# Single edits to a nanobody designed against YbaB

The target was the nucleoid-associated protein YbaB from Actinoplanes.

Target sequence: MASNTEPLLDPDAALDQVRAWQGEIDRMLARTRTMSLRMRELRVTASDPRHLVEVTINSSGALLDIRFGPRLPQYDPVHVARIVMATVQTARRQALRLTREIIDETVGPDSTAAREMIISTAESLGEPA

Starting nanobody, numbered sequentially along the chain: QVQLQESGGGLVQAGGSLRLSCAASGQTSSIQEMGWFRQAPGKEREFVALITRSGRRTYYADSVQGRFTISRDNAETTVYLQMNSLKPEDTAVYYCAASRTYGTIKSSRADYWGQGTQVTVSS

In silico complex, binder last:
């Protein structure tokens, strides 16, 4: 009968350790999958303070939609272009904040992988990490 | 393919409290924000409150700030609106709303709407 007092030399304890390790890997893979799906579905809308422009972007910073308010024709085109670009930057800052929340809720904030993901996403969005 | 079901509406005297619930079902993993709107007879539907998926950010209309509290359960499928210090002007049909996009509910837009629940506050 094998002794259970020395787990590294005990075949039953070793098998239990392997099963525990496999379970931990499976849970991390599931969390990583969840993170990836949430990042792929992330959409962020921002507007300027006067509600002249509204933009929607995805997690990579791609522009998905732009909407203009009814008072937009009262503004000259150079001013409108500046408002659009500022609104895009606002949306990008918000997307990075939401990325941090997604990572925290899925894989957790303290891993090296989480930090590298945040840095990569910040670069894609043109934002400081 | 998200369904929203409100509950908890009813009749209450001024100064009283009610708690509304909204349960989401279907493809809820795509929801980024949930919130509440209300529509009084003859008026346009107005924003009341929202909560983000994480629960870390909430936003309220000025007319309800300090009196209403939005919250959500740990599973992120049910959202609550605790309504305190109710006034007759809070009388309306209250609608639950959800959006796949962060930032749209505060602009009075949503992807999914509930059927509404009546709240009546008597003076």

All structures and outcomes described here were predicted computationally, and none was tested by experiment.

## The middle of CDR3 and position 54 of CDR2

The mutant with asparagine in place of Gly103, in CDR3, was predicted to bind less avidly than the running best, at that point the starting design. The glycine had only grazed the target's Thr45, and the mutant could not be placed on the target with confidence. The loop may need glycine's small size or backbone freedom here.

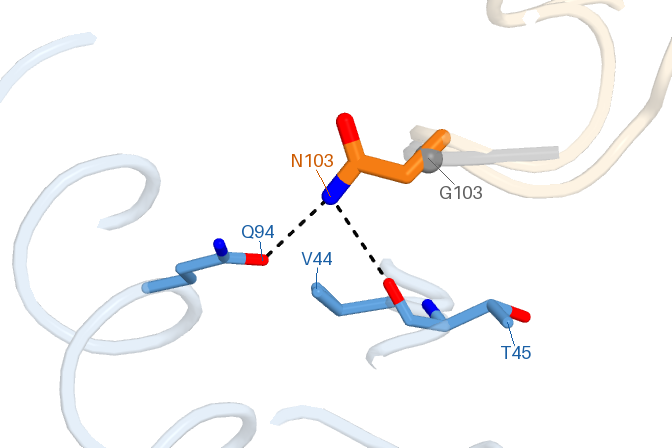
Asparagine in place of Gly103 near the target's Val44, Thr45 and Gln94, with the old side chain in gray, the new one in orange and target residues in blue. In every panel, a dashed line is a polar contact in that particular model; the text counts only contacts that most of the models share.

Valine in place of Tyr102, also in CDR3, was a predicted loss for binding. The tyrosine had formed backbone-to-backbone hydrogen bonds with the target's Arg43 and Thr45, and had packed against Val44, Gln94 and Leu98. The mutant had no reliable pose. Valine keeps the same backbone groups, so the likelier deficit was a side chain too short to reach the helix bearing Gln94 and Leu98.

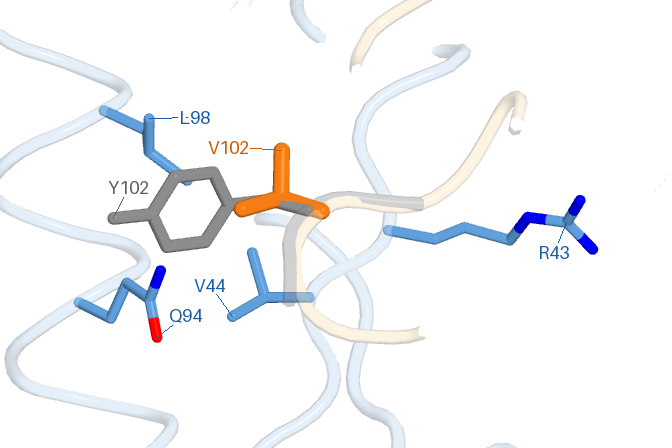
Valine in place of Tyr102, with the target's Arg43, Val44, Gln94 and Leu98.

Carrying phenylalanine in place of Ser54, in CDR2, the binder was expected to bind far worse than the running best. The serine had hydrogen-bonded to Glu101 on a target helix, whereas the mutant's position was uncertain. A phenyl ring cannot make that bond, and it may also have crowded the acidic side chain.

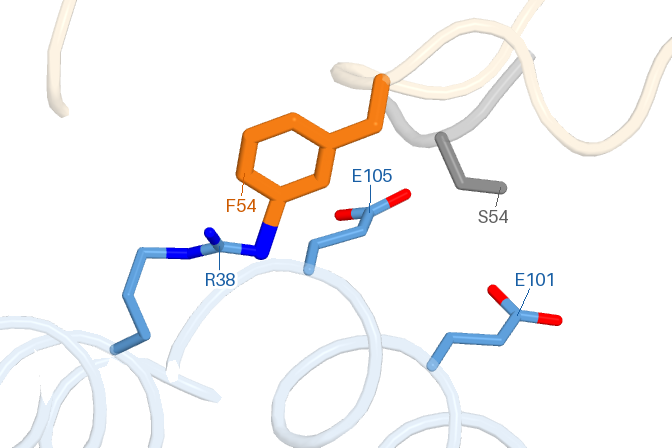
Phenylalanine in place of Ser54, with the target's Arg38, Glu101 and Glu105.

## CDR3 along the target's strands

Bearing serine in place of Thr104, the binder had essentially unchanged predicted affinity. The threonine had packed against the target's strand residue Thr45, which serine, one methyl group smaller, only brushed. That packing apparently contributed little, and the edit was not carried forward.

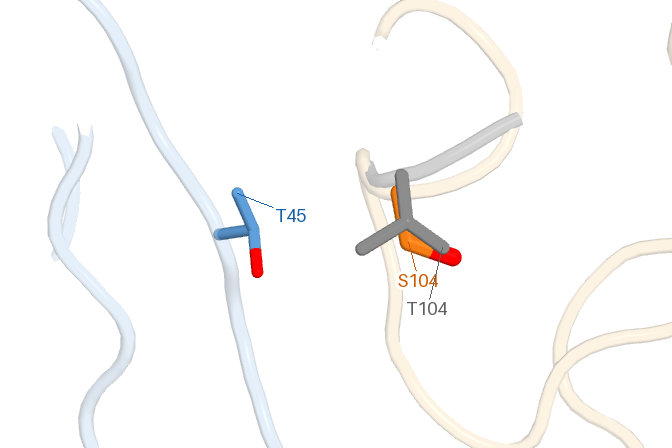
Serine in place of Thr104, beside the target's Thr45.

The mutant with glycine in place of Arg109 was predicted to bind far less avidly than the running best. The arginine had formed a salt bridge with the target's Glu54 and had lain against Arg67, despite their shared positive charge. Glycine offers neither charge nor side-chain packing, and no convincing binding pose emerged.

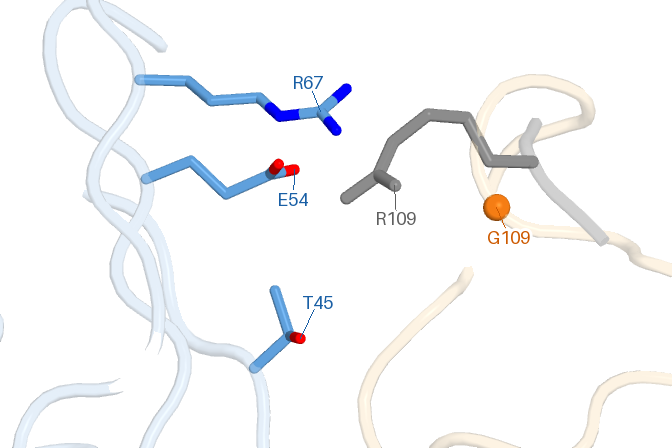
Glycine in place of Arg109, with the target's Thr45, Glu54 and Arg67.

Tryptophan in place of Arg109 was a large loss for predicted binding. This mutant also lacked a trustworthy pose. An indole ring could in principle stack against the target's Arg67, but it cannot form a salt bridge with Glu54, so bulk alone seemed no substitute for arginine.

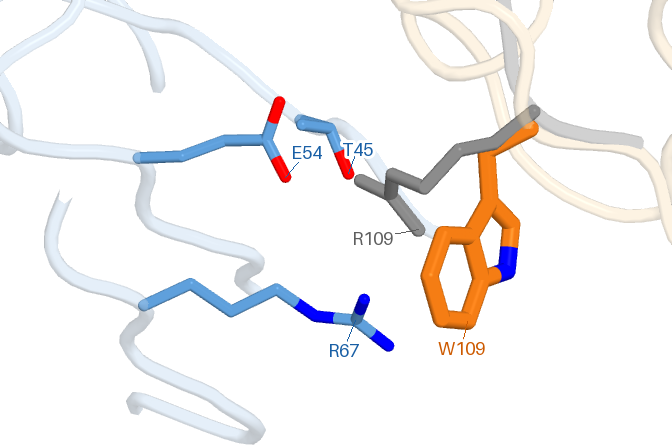
Tryptophan in place of Arg109, laid onto the earlier design's pose, with the target's Thr45, Glu54 and Arg67.

Carrying serine in place of Arg109, the binder was expected to bind worse than the running best. Its placement was again uncertain, and the contacts did not explain why the drop was smaller than with glycine or tryptophan. All three replacements removed the positive charge, suggesting that the salt bridge to the target's Glu54 outweighed any repulsion from Arg67. Arg109 was retained.

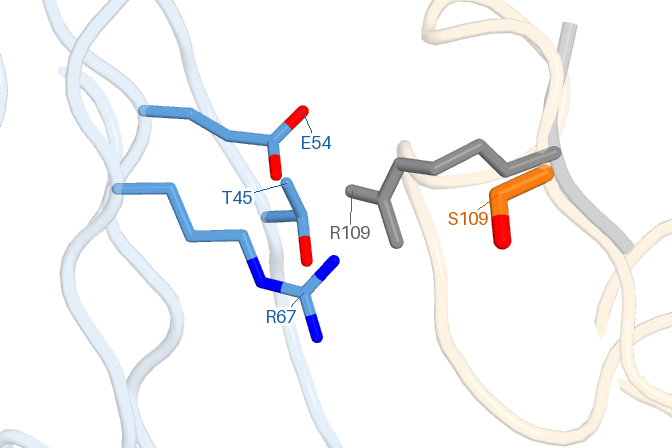
Serine in place of Arg109, with the target's Thr45, Glu54 and Arg67.

## Polar positions across the three loops

Bearing asparagine in place of Ser29, in CDR1, the binder was predicted to hold the target about as strongly as before. Neither residue made a persistent contact with the target, which plausibly made the exchange of one small polar group for another immaterial. The serine stayed.

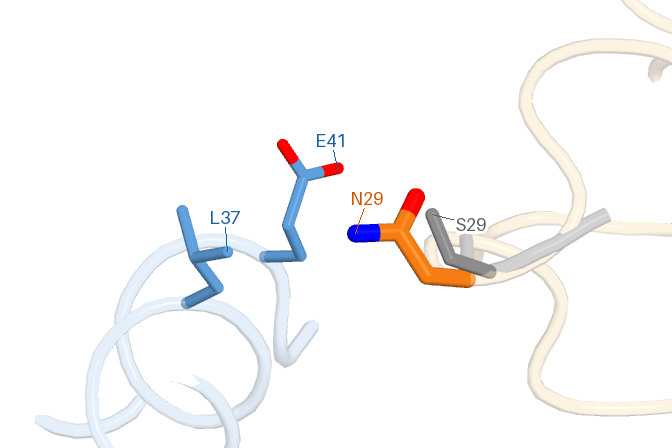
Asparagine in place of Ser29, with the target's Leu37 and Glu41.

The mutant with arginine in place of Ser54, in CDR2, was predicted to bind far less avidly than the running best. A positive charge might seem a good replacement for the serine's hydrogen bond to the target's Glu101, yet no dependable pose was obtained. Together with the phenylalanine result, this suggested that the site had room only for a small side chain.

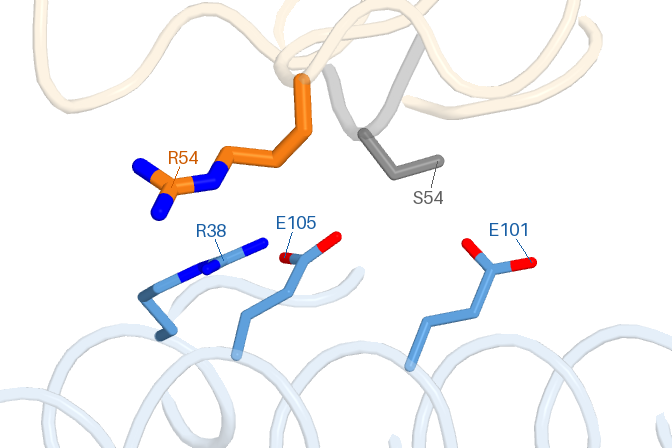
Arginine in place of Ser54, with the target's Arg38, Glu101 and Glu105.

Asparagine in place of Arg100, in CDR3, made no real difference to predicted binding. The arginine had sat close to the like charge of the target's Arg43, while the neutral asparagine lightly touched Glu41 and Arg43. Any repulsion relieved was presumably minor, and the edit was not kept.

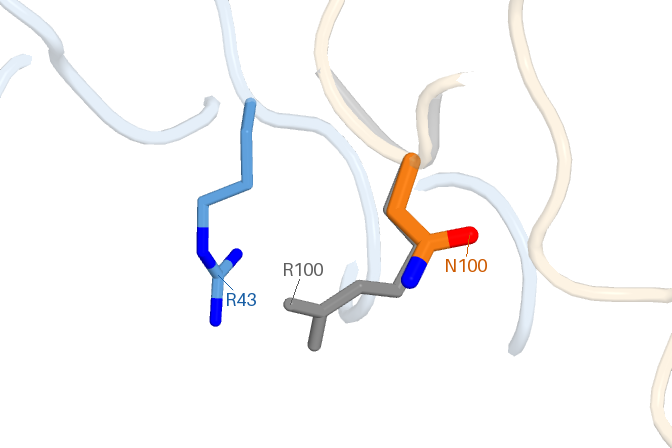
Asparagine in place of Arg100, beside the target's Arg43.

## CDR2 against the target's helices

Carrying lysine in place of Arg57, the binder was expected to bind worse than the running best. The arginine's only notable interaction had been its proximity to the target's Arg97, another positive residue, and the mutant could not be positioned confidently. Since lysine keeps the charge, arginine's greater reach or flat guanidinium group may have mattered, but the contacts did not account for the decline.

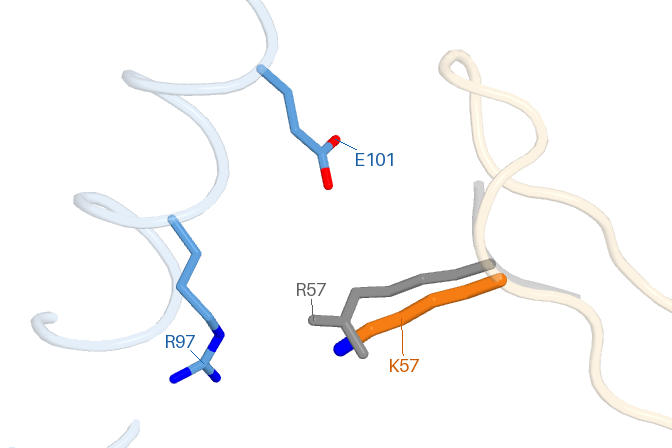
Lysine in place of Arg57, with the target's Arg97 and Glu101.

Bearing lysine in place of Arg56, the binder showed little change in predicted affinity. The arginine had packed against the target's Glu101 and formed a salt bridge with Asp104, whereas the lysine made only glancing contact with Glu101 and Glu105. A positive charge near this acidic patch may have sufficed without that particular bridge. The running best kept its arginine.

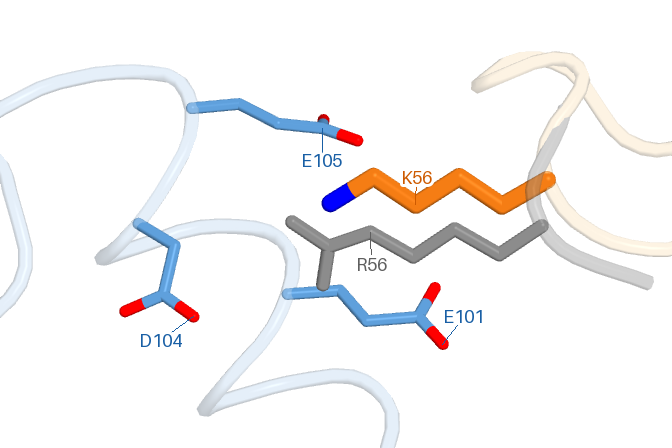
Lysine in place of Arg56, with the target's Glu101, Asp104 and Glu105.

The mutant with tryptophan in place of Arg53 was predicted to bind far more avidly than the running best. The arginine had pressed against the target's Arg38, bringing two positive charges together. The tryptophan still packed against Arg38 and also reached Ile102 and Glu105. The gain probably came from replacing a repulsive charge with a broad ring suited to both an arginine and a hydrophobic neighbor.

Other contacts shifted too. In CDR1, Ser29 and Ile31 gained backbone hydrogen bonds to the target's Arg38, and Ser29 packed against its Leu37. In CDR3, Ser107 lost a hydrogen bond to the target's Glu54, and Arg109 no longer packed against its Arg67. This mutant became the running best.

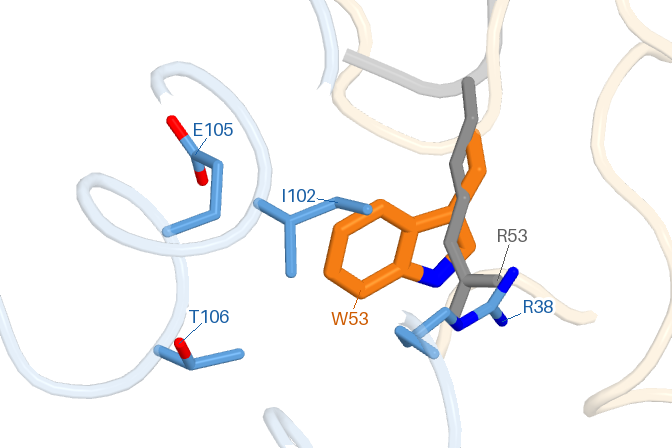
Tryptophan in place of Arg53, with the target's Arg38, Ile102, Glu105 and Thr106.

Arginine in place of Ser54, now alongside Trp53, was a large loss for predicted binding. The serine had still been hydrogen-bonded to the target's Glu101, and the mutant again had no credible pose. With the binder's neighboring Arg53 gone, repulsion from that residue could not be the cause, which strengthened the case for a limit on size.

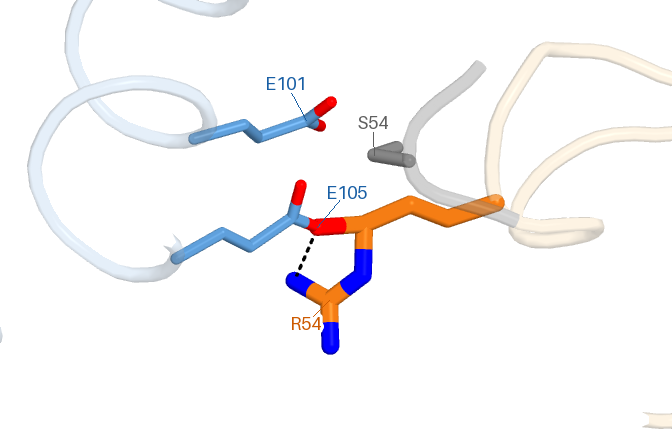
Arginine in place of Ser54 in the Trp53 design, with the target's Glu101 and Glu105.

## Positions near the target's Glu54 and Glu101

Carrying leucine in place of Ser107, in CDR3, the binder was expected to bind better than the running best. Since the arrival of Trp53, the serine had made only faint contact with the target's Glu54. Leucine packed against that residue, and the binder's Arg57 gained packing against the target's Arg97. With no hydrogen bond left to sacrifice, a larger nonpolar side chain probably filled the gap better, resting on the glutamate's hydrocarbon portion. The edit joined Trp53 in the running best.

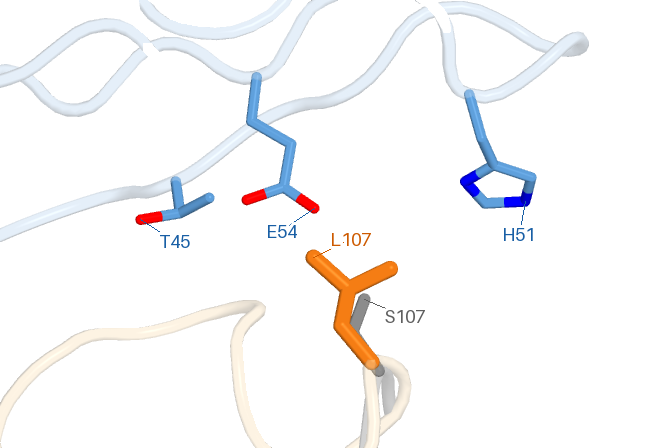
Leucine in place of Ser107, with the target's Thr45, His51 and Glu54.

Bearing serine in place of Thr52, in CDR2, the binder was predicted to bind the target more strongly than the running best. The threonine had made no lasting target contact. The serine just touched the target's Glu101, while the binder's Tyr102 lost its packing against the target's Val44. These changes did not readily explain the gain, although removing a methyl group may have let CDR2 settle more favorably. The edit was carried forward.

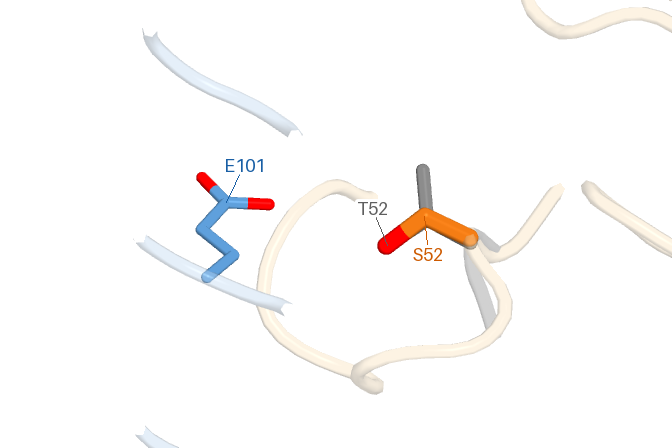
Serine in place of Thr52, near the target's Glu101.

## The assembled interface

The best design overall combined Ser52, Trp53 and Leu107. It had a confidently modelled interface and was predicted to bind far better than the starting nanobody.

Final sequence: QVQLQESGGGLVQAGGSLRLSCAASGQTSSIQEMGWFRQAPGKEREFVALISWSGRRTYYADSVQGRFTISRDNAETTVYLQMNSLKPEDTAVYYCAASRTYGTIKLSRADYWGQGTQVTVSS

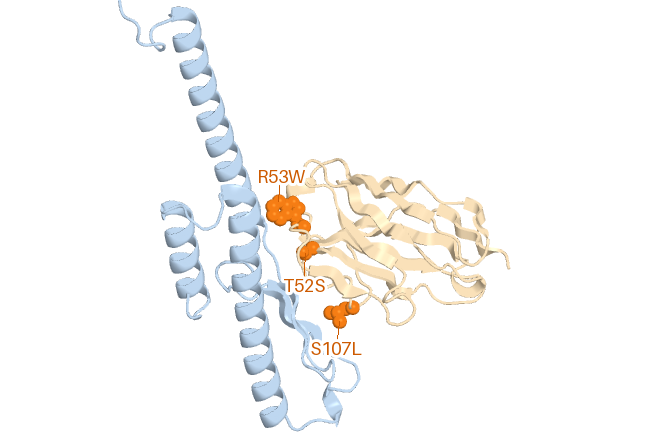
The whole final complex, with the target in pale blue, the binder in pale orange and the side chains that differ from the start as orange spheres.

## What YbaB wants from a binder

Against the target's helices, the predictions favored a large aromatic residue at binder position 53, covering Arg38, Ile102 and Glu105. They also favored serine at position 52 and, at position 54, a serine hydrogen-bonded to the target's Glu101. In the final model, the binder's Arg56 formed salt bridges with the target's Asp104 and Glu105, and its Arg57 formed one with Glu101. Lysine had been tolerated at position 56 but not at 57. CDR1 added contacts with the target's Arg38, Glu41 and Leu42.

Along the target's strands, the predictions favored tyrosine at binder position 102, with its backbone paired to Arg43 and Thr45 and its ring against Gln94 and Leu98. They further favored glycine at 103, leucine at 107 against the target's His51 and Glu54, and arginine at 109 to pair with Glu54. Binder positions 29, 100 and 104 were indifferent to the single replacement tried at each.

The models argued against bulky residues at binder position 54, a short side chain at 102, asparagine at 103 and loss of the positive charge at 109. Nearby like charges were not all equally costly: replacing the arginine facing the target's Arg38 with tryptophan greatly improved predicted binding, whereas neutralizing the one near its Arg43 had no appreciable effect.